# Side-chain swaps in an antibody against a muconolactone isomerase domain protein

The target was a muconolactone isomerase domain-containing protein from Actinomycetes.

Target sequence: MRMMLKAQLDTPTATKGIQDGSLPSQLQSVLETLKPEAAYFGPGGGARTCYLVFDMADPSQLPKISEPFFALNANVEIFPVMDQTDLQKGLSSLTG

Starting antibody variable domains: VH: QVQLQQSGPDVVRPGVSVKISCKGSGYTFTDYQTHWVKQSHAKSLEWIGVINPELGTTKYNQKFKGKAAITVDKSSSTAYLELARLTSEDSAIYYCASQGILQGNPYWGQGTSVTVSS VL: DIVLTQSPATLSVTPGDSVSLSCRASQTIGNILHWYQQKSHESPRLLIKYAEHSASGIPSRFSGSGSGTDFTLSINSVETEDFGMYFCQQHYRYPYTFGAGTKLELK

The two are predicted to dock like this:
Amino acid sequence: MRMMLKAQLDTPTATKGIQDGSLPSQLQSVLETLKPEAAYFGPGGGARTCYLVFDMADPSQLPKISEPFFALNANVEIFPVMDQTDLQKGLSSLTG
Amino acid sequence: QVQLQQSGPDVVRPGVSVKISCKGSGYTFTDYQTHWVKQSHAKSLEWIGVINPELGTTKYNQKFKGKAAITVDKSSSTAYLELARLTSEDSAIYYCASQGILQGNPYWGQGTSVTVSS
Amino acid sequence: DIVLTQSPATLSVTPGDSVSLSCRASQTIGNILHWYQQKSHESPRLLIKYAEHSASGIPSRFSGSGSGTDFTLSINSVETEDFGMYFCQQHYRYPYTFGAGTKLELK
């Protein structure tokens, strides 16, 4: 199932991690482990925010996927999303 | 292909300086950080520091502050390591390594041997 | 500084043996530990990244495990081209540091 993870990083924690080199390393570890189909980074709501689109085969994966961000004191949201192909398939099932 | 070509071996006297070059090709030089690593005769590896070539900002291992200076020339896609006031303890192989800013897989140069002899 | 302690210092083995190399960090580094191979007169070669992920082109006989402070590189059925030095490296925070290495040599 295609999922979106949105994480807003805690500013003091993220700033320290930039200064000591640990934040880039922790983010790259997540990217290597999760292998998302897309990753975006930018300020959102006044905080450094990342958006990862990835495939989740089973809900039991949630703790492993979420914990790196919780350890950074991030606000984490995870929810299903569709790309254009998924959306077209979904709409076609409504019109039969 | 990503390639890092380092300058050739140096044999120098104590007390002088040496400047090692590391020319990158096959990638956008300013998208990658360049690291320097020392390998002494005991086979131990020591990280010297890193430079962000776009910003020119550096981080050094405290052990090498005052000994090492890392610079870049963006126009030639070349990073430099300068070692000051050489002693026999500076005799080593020095490697450059190029790594994407989010710390992707590093690419290593071939190494530059520095020998300090009287 | 984060100190990485590798053991043993030397492993003498016969091709076909399976071995495990240990790396211990002086503080937790999550999974941000990499394994390098270095043969005589060559640059270090990345084998395993982030404790357990193979680098591109690395034979499947190399595998890694561990997290936190204790990490293991395993080589199943050592081949003659595997002899050389093996280093662990933490990339968790500055200064980045390496272990002193394990030498894998023919018995």
């Amino acid at each position: 199932m295609r999922m979106m993870l949105k994480a807003q990083l805690d500013t003091p924690t993220a700033t320290k991690g930039i200064q000591d080199g640990s934040l880039p390393s922790q983010l790259q570890s997540v990217l290597e482990t999760l292998k998302p189909e897309a990753a975006y980074f930018g300020p959102g709501g006044g905080a450094r925010t990342c958006y990862l689109v990835f495939d989740m085969a089973d809900p039991s994966q949630l703790p492993k996927i979420s914990e790196p961000f919780f350890a950074l004191n991030a606000n984490v949201e995870i929810f299903p999303v569709m790309d254009q192909t998924d959306l077209q398939k979904g709409l076609s099932s409504l019109t039969g | 292909q990503v390639q890092l070509q380092q300058s050739g071996p140096d044999v120098v006297r104590p007390g002088v300086s040496v400047k090692i070059s590391c020319k990158g090709s096959g990638y956008t030089f300013t998208d990658y950080q360049t690291h320097w690593v020392k390998q002494s005769h005991a086979k131990s590896l020591e990280w010297i520091g890193v430079i962000n070539p776009e910003l020119g900002t550096t981080k050094y291992n405290q052990k090498f502050k005052g000994k090492a200076a890392i610079t870049v020339d963006k126009s030639s896609s070349t990073a430099y390591l300068e070692l000051a006031r050489l002693t026999s303890e500076d005799s080593a192989i020095y490697y450059c390594a190029s790594q994407g800013i989010l710390q992707g897989n590093p690419y290593w140069g071939q190494g530059t041997s520095v020998t300090v002899s009287s | 500084d984060i100190v990485l302690t590798q053991s043993p210092a030397t492993l003498s083995v016969t091709p076909g043996d399976s071995v495990s190399l240990s790396c211990r960090a002086s503080q937790t580094i999550g999974n941000i530990l990499h394994w390098y191979q270095q043969k005589s007169h060559e640059s270090p070669r990345l084998l395993i990244k982030y404790a357990e992920h193979s680098a591109s082109g690395i034979p499947s006989r190399f595998s890694g495990s561990g997290s936190g402070t204790d990490f293991t590189l395993s080589i199943n059925s050592v081949e003659t081209e595997d002899f050389g030095m093996y280093f662990c490296q933490q990339h968790y925070r500055y200064p980045y540091t390496f272990g002193a290495g394990t030498k894998l040599e023919l018995k």

The site centred on a mostly helical stretch from target Gln19 to Thr33. Numbering runs sequentially along each chain. All structures and binding outcomes here came from computation, and none was measured. Each step started from the baseline, the best design so far.

## Step 1: Light-chain tyrosine 50 to leucine, histidine 91 to glutamate, arginine 93 to glutamate, tyrosine 94 to leucine

Tyr50 had rested against target Gln28, Ser29 and Glu32, and the His91 backbone had hydrogen-bonded to target Ser25. Tyr94 had covered target Asp20 and Gly21, which Arg93 only grazed. The variant was a far poorer predicted binder, with no reliable placement. Two new acids near target Asp20 may have been repelled.

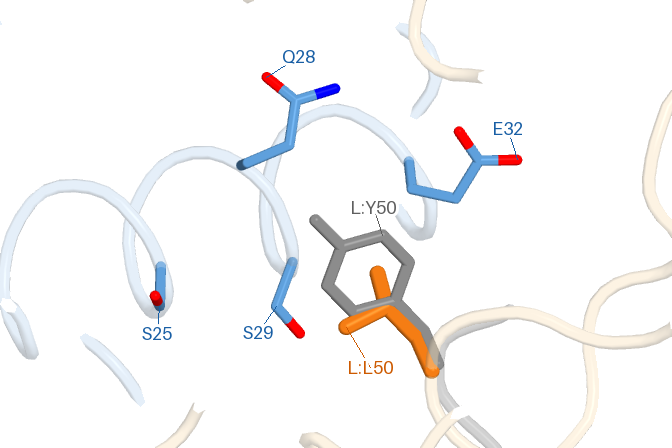
Light-chain tyrosine 50 (gray) to leucine (orange), overlaid on the earlier pose, with target Ser25, Gln28, Ser29 and Glu32 in blue. Throughout, dashed lines are the polar contacts of just the one model drawn; some don't hold up in repeat predictions, and the text doesn't count them.

## Step 2: Heavy-chain leucine 102 to threonine, glutamine 103 to serine; light-chain tyrosine 50 to proline, arginine 93 to histidine

Heavy-chain Leu102 had met target Leu31, while heavy-chain Gln103 brushed target Gln28, also a partner of light-chain Tyr50. The modelled interaction became much weaker, leaving the pose uncertain. Losing both leucine and ring probably removed useful nonpolar surface.

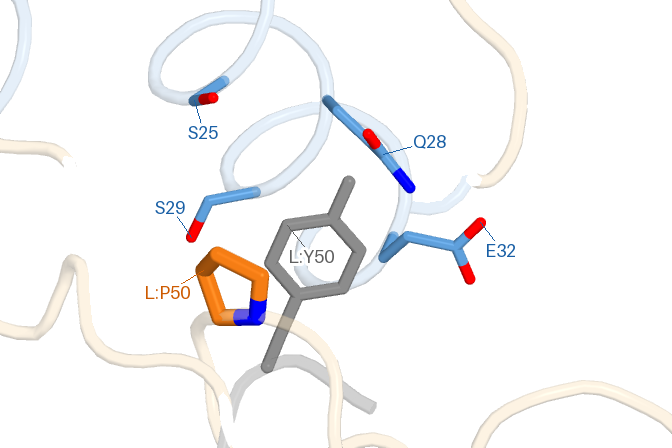
Light-chain tyrosine 50 to proline, near target Gln28, Ser29 and Glu32.

## Step 3: Light-chain tyrosine 50 to alanine, arginine 93 to threonine

Tyr50 had spanned a turn of the target helix, whereas Arg93 was peripheral. A poorer predicted binder resulted, without a dependable pose. Alanine was probably too small to replace the ring.

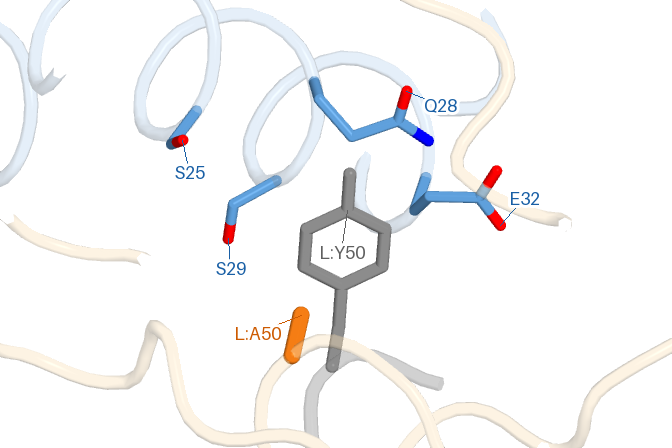
Light-chain tyrosine 50 to alanine, near target Gln28, Ser29 and Glu32.

## Step 4: Light-chain isoleucine 32 to asparagine, lysine 49 to asparagine

Ile32 had nestled against target Ser25, Gln26 and Ser29, and framework Lys49 had formed a salt bridge with target Glu32. The modelled interaction weakened. Both asparagines merely skimmed those partners, suggesting that lost packing and charge pairing were the cost.

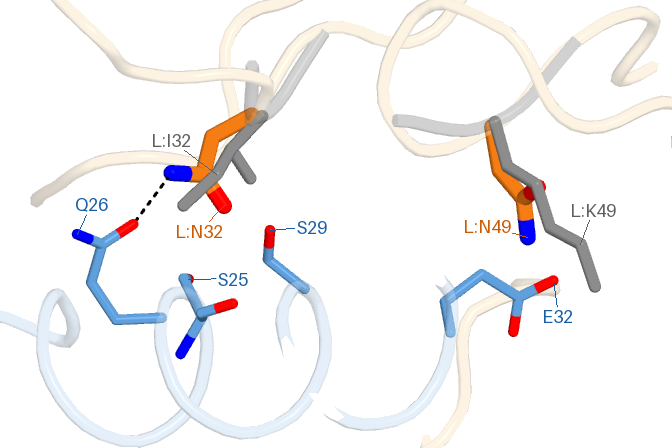
Light-chain isoleucine 32 and lysine 49 to asparagine, with target Ser25, Gln26, Ser29 and Glu32.

## Step 5: Light-chain isoleucine 32 to leucine, tyrosine 94 to glutamate

Ile32 had touched the target helix, and Tyr94 had shared a backbone hydrogen bond with target Asp20. This pair gave a poorer predicted binder that could not be placed confidently. Glutamate beside an aspartate was a plausible, unproven cause.

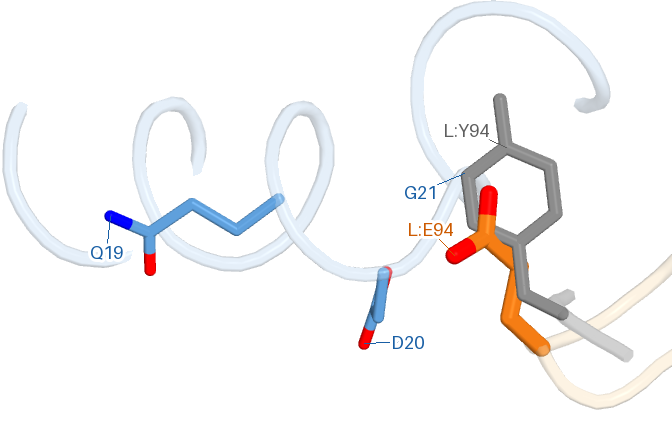
Light-chain tyrosine 94 to glutamate, beside target Gln19, Asp20 and Gly21.

## Step 6: Light-chain isoleucine 32 to glutamine, tyrosine 50 to arginine

Both original residues had leaned on target Ser29 and its neighbours. The modelled interaction grew weaker, and no clear pose emerged. Flexible polar side chains may have fitted this surface less snugly.

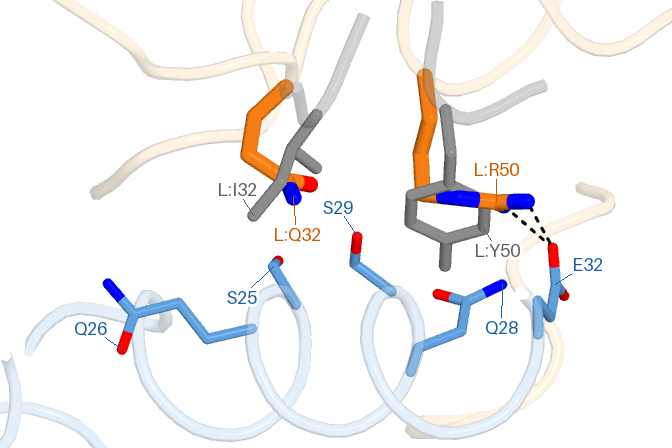
Light-chain isoleucine 32 to glutamine and tyrosine 50 to arginine, around target Ser25, Ser29 and Glu32.

## Step 7: Heavy-chain leucine 102 to tyrosine; light-chain tyrosine 94 to valine

These residues had held opposite ends of the site, at target Leu31 and Asp20 respectively. The outcome was a poorer predicted binder in a shifted pose. The new tyrosine found no stable partner, and the valine touched Asp20 without the backbone bond. New heavy-chain contacts with target Ile18 and Asp20 apparently did not offset lost bonds to target Gln19 and Ser25.

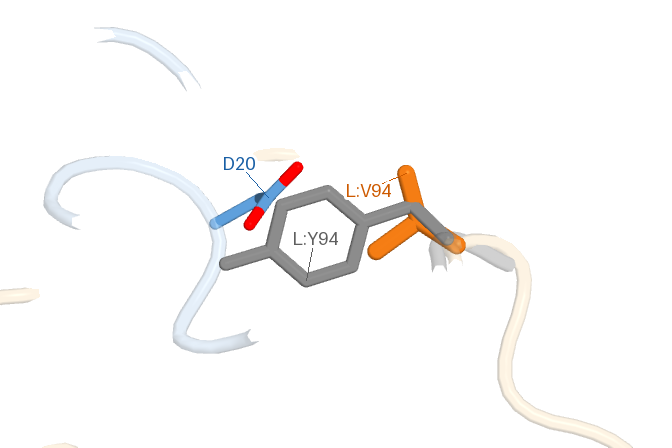
Light-chain tyrosine 94 to valine beside target Asp20, with the old binder overlaid on the new pose.

## Step 8: Light-chain asparagine 31 to aspartate, isoleucine 32 to leucine

Asn31 had hydrogen-bonded to target Ser29, which Ile32 also touched. The modelled interaction got stronger, and both swaps entered the baseline.

Asp31 kept the bond, while Leu32 lay against target Ser25 and Gln26. Elsewhere, light-chain Glu52 gained a salt bridge to target Lys64 and light-chain His53 a hydrogen bond to target Thr33, although light-chain Tyr92 left Gln26. The pair may have seated the neighbouring loop better. Leucine had also appeared in step 5, so it did not guarantee a gain.

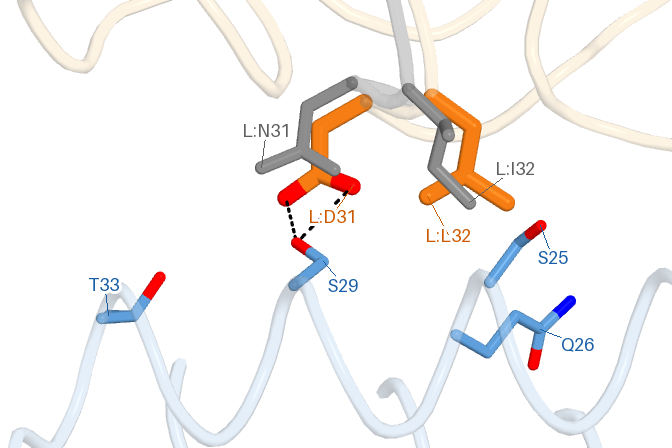
Light-chain asparagine 31 to aspartate and isoleucine 32 to leucine, with target Ser25, Gln26 and Ser29.

## Step 9: Heavy-chain lysine 59 to proline; light-chain histidine 53 to tyrosine

The lysine had bonded to the backbone of target Gln19, and the histidine to target Thr33. Predicted binding weakened. Proline, which cannot donate a hydrogen bond, lost contact, and tyrosine touched target Glu32 and Thr33 without bonding. Either missing bond could have mattered.

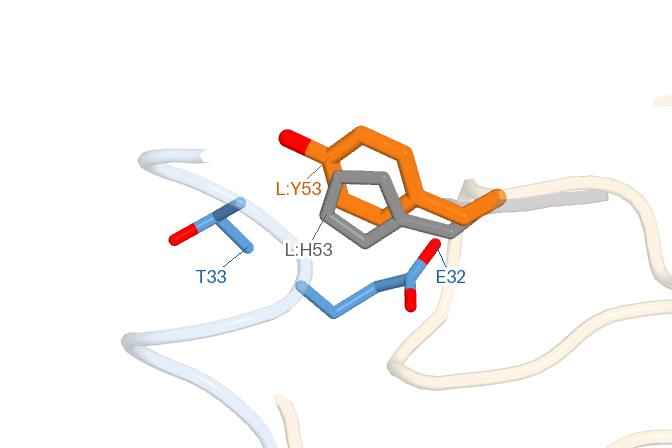
Light-chain histidine 53 to tyrosine, beside target Glu32 and Thr33.

## Step 10: Heavy-chain glycine 100 to leucine; light-chain leucine 32 to isoleucine, tyrosine 50 to alanine, tyrosine 96 to phenylalanine

Light-chain Leu32 and Tyr50 had pressed on the target helix, which the other two hardly reached. The design was a poorer predicted binder. Alanine only brushed target Ser29, and isoleucine retained just target Ser25. That thinner packing seemingly outweighed new contacts from light-chain Tyr92 to target Ser22 and Gln26.

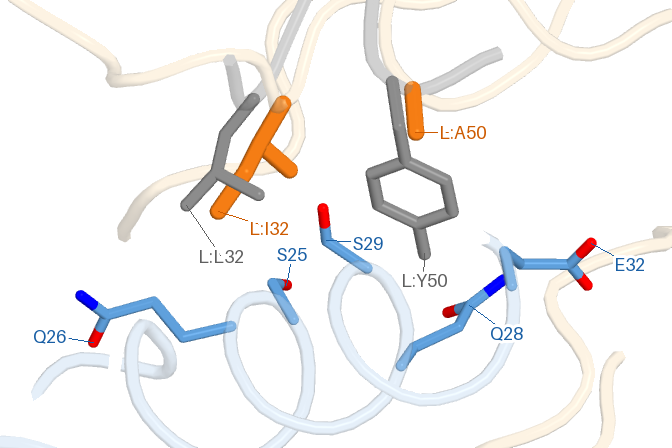
Light-chain leucine 32 to isoleucine and tyrosine 50 to alanine, with target Ser25, Gln26, Ser29 and Glu32.

## Step 11: Heavy-chain leucine 102 to phenylalanine; light-chain leucine 32 to tyrosine, lysine 49 to leucine, glutamate 52 to lysine

The leucines had contacted target Ser25 through Gln28, and the charged residues had paired with target Glu32 and Lys64. The modelled interaction weakened sharply, with no trustworthy pose. Removing both salt bridges was a likely contributor, though the larger rings may also have crowded the helix.

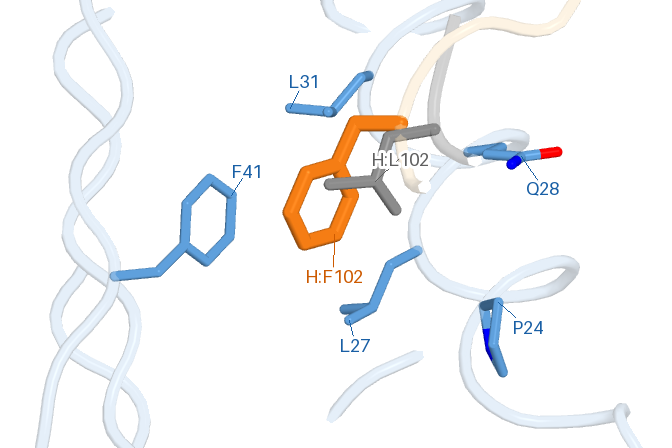
Heavy-chain leucine 102 to phenylalanine, among target Pro24, Leu27, Leu31 and Phe41.

## Step 12: Light-chain leucine 32 to glutamate, histidine 91 to phenylalanine

Both had engaged target Ser25, Leu32 by packing and His91 by hydrogen bonding. These swaps made a far poorer predicted binder whose position was unresolved. Burying a charge may have been costly, and phenylalanine offers no side-chain hydrogen bond.

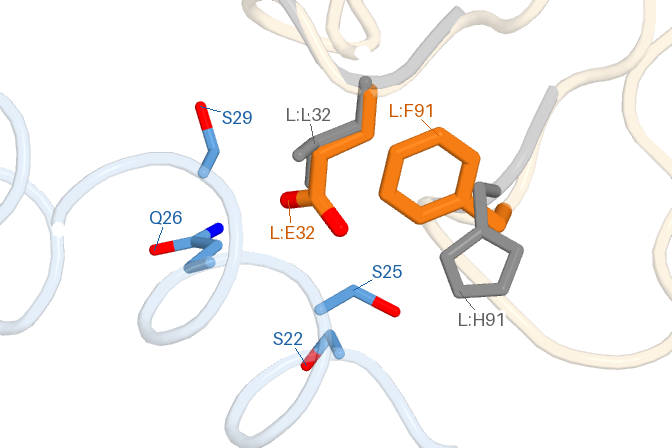
Light-chain leucine 32 to glutamate and histidine 91 to phenylalanine, overlaid on the earlier pose near target Ser25 and Gln26.

## Step 13: Heavy-chain lysine 59 to glutamine; light-chain glutamate 52 to aspartate

The lysine had bonded to target Gln19, and the glutamate to target Lys64. The modelled interaction got weaker. Glutamine preserved its bond and heavy-chain Ile101 gained contact with target Pro24, but aspartate lost the salt bridge, probably because it is one carbon shorter.

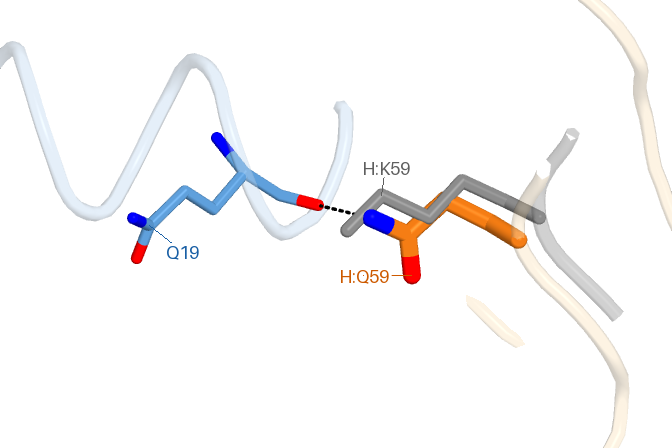
Heavy-chain lysine 59 to glutamine, beside target Gln19.

## Step 14: Heavy-chain glycine 104 to valine; light-chain leucine 32 to glutamate, tyrosine 50 to phenylalanine, arginine 93 to lysine

The glycine had grazed target Gln28, the leucine and tyrosine had lined the helix, and the arginine had rested on target Asp20. Predicted binding fell steeply, and no pose was convincing. Light-chain Glu32, shared with step 12, was a reasonable suspect.

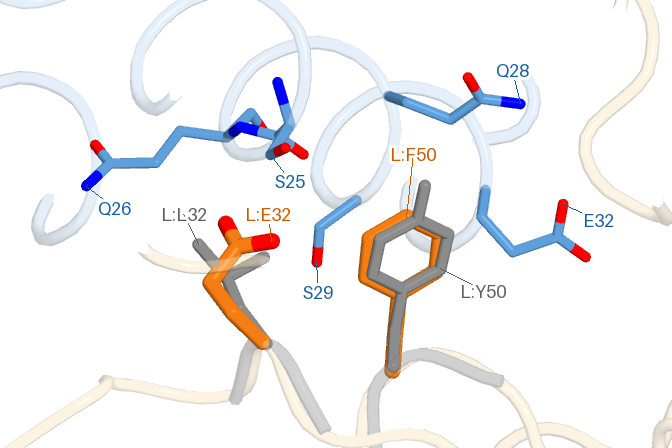
Light-chain leucine 32 to glutamate and tyrosine 50 to phenylalanine, overlaid on the earlier pose near target Ser25, Ser29 and Glu32.

## Step 15: Heavy-chain glutamine 103 to lysine; light-chain tyrosine 50 to phenylalanine

The glutamine's backbone had bonded to target Gln28, and the tyrosine had covered target Gln28, Ser29 and Glu32. The variant was a better predicted binder and became the baseline. Phenylalanine kept that packing, suggesting the hydroxyl was dispensable, while lysine scarcely reached Gln28. The contacts did not explain the gain.

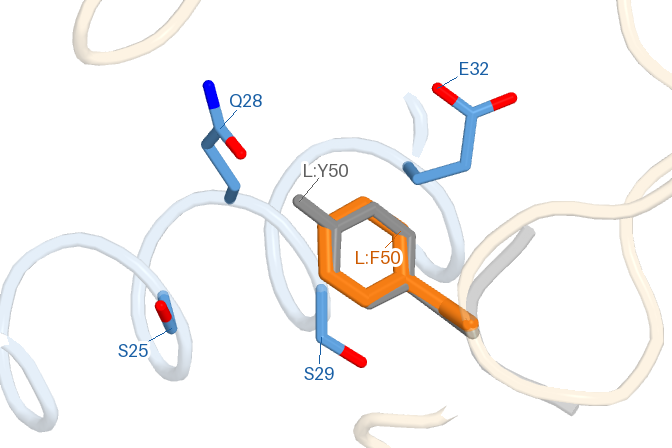
Light-chain tyrosine 50 to phenylalanine, near target Gln28, Ser29 and Glu32.

## Step 16: Heavy-chain glutamine 99 to lysine, isoleucine 101 to valine; light-chain histidine 91 to glutamine, tyrosine 96 to tryptophan

Heavy-chain Gln99 had skimmed target Gln28, to which the isoleucine's backbone bonded. Light-chain His91 had bonded to target Ser25, which the tyrosine only brushed. The modelled interaction strengthened, and all four swaps were carried forward.

Heavy-chain Lys99 now bonded to target Gln28, and light-chain Gln91 to both Ser25 and Gln28. Valine lay against target Pro24, while tryptophan made no lasting contact. The richer hydrogen bonding probably helped, although no swap was tested alone.

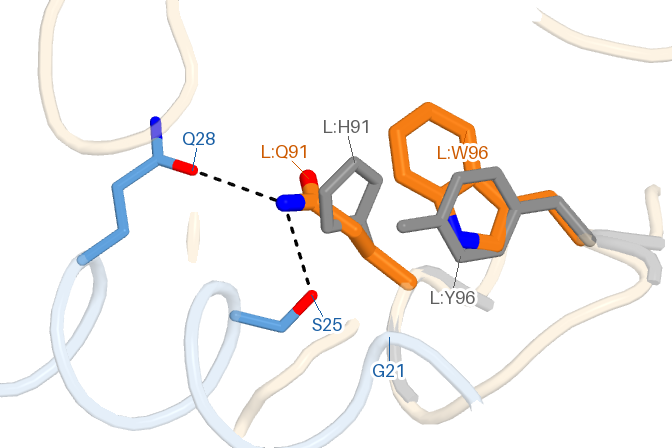
Light-chain histidine 91 to glutamine and tyrosine 96 to tryptophan, with target Gly21, Ser25 and Gln28.

## Step 17: Heavy-chain valine 101 to isoleucine; light-chain glutamine 91 to histidine

The valine had touched target Pro24, and the glutamine had bridged target Ser25 and Gln28. Reverting both gave a poorer predicted binder. Isoleucine still met Pro24, but histidine kept only the backbone bond to Ser25, making glutamine the likelier contributor.

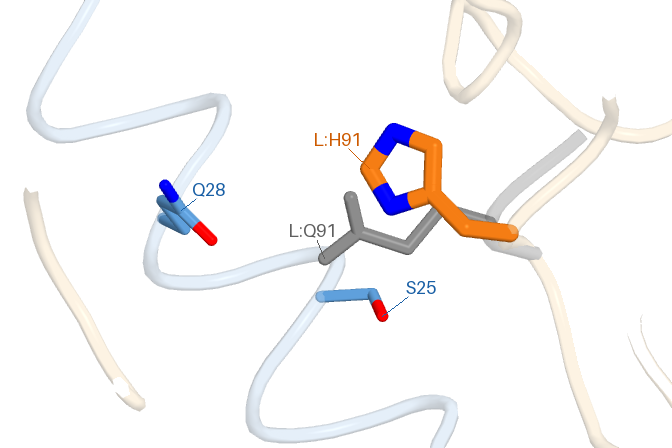
Light-chain glutamine 91 to histidine, beside target Ser25 and Gln28.

## Step 18: Heavy-chain glutamine 33 to histidine; light-chain glycine 30 to leucine

Neither residue had touched the target consistently. The modelled interaction was essentially unchanged, so the baseline stayed. Histidine remained unengaged, and leucine reached target Gln26, a contact that apparently added little.

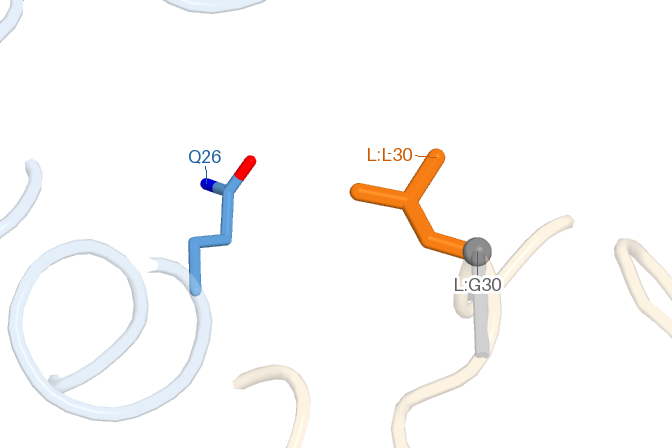
Light-chain glycine 30 to leucine, beside target Gln26.

## The resulting design

The best design came from step 16 and included the swaps of steps 8 and 15. It was a far better predicted binder than the starting antibody, with moderate confidence in its modelled interface.

Final sequence: VH: QVQLQQSGPDVVRPGVSVKISCKGSGYTFTDYQTHWVKQSHAKSLEWIGVINPELGTTKYNQKFKGKAAITVDKSSSTAYLELARLTSEDSAIYYCASKGVLKGNPYWGQGTSVTVSS VL: DIVLTQSPATLSVTPGDSVSLSCRASQTIGDLLHWYQQKSHESPRLLIKFAEHSASGIPSRFSGSGSGTDFTLSINSVETEDFGMYFCQQQYRYPWTFGAGTKLELK

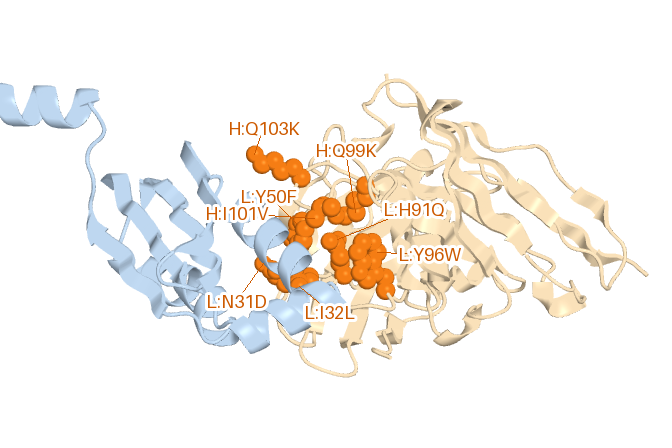
The final complex, with the target pale blue, the antibody pale orange and changed side chains as orange spheres.

## What this target wants from a binder

At the centre, the predictions favored long hydrogen-bonding side chains: light-chain Gln91 for target Ser25 and Gln28, and heavy-chain Lys99 for Gln28. Nearby, light-chain Asp31 bonded to target Ser29. Nonpolar packing surrounded these bonds, with an aromatic ring at light-chain 50, leucine at light-chain 32, and heavy-chain Val101 and Leu102 over target Pro24, Leu27 and Leu31.

At the edges, they favored complementary charges with enough reach, pairing light-chain Lys49 with target Glu32 and light-chain Glu52 with target Lys64. Heavy-chain Lys59, light-chain Tyr94 and light-chain His53 anchored target Gln19, Asp20 and Thr33 respectively.

The predictions argued against polar residues at light-chain 32, removing the rings at light-chain 50 or 94, and breaking either salt bridge. Because swaps always came in groups, each single-position preference remains an inference.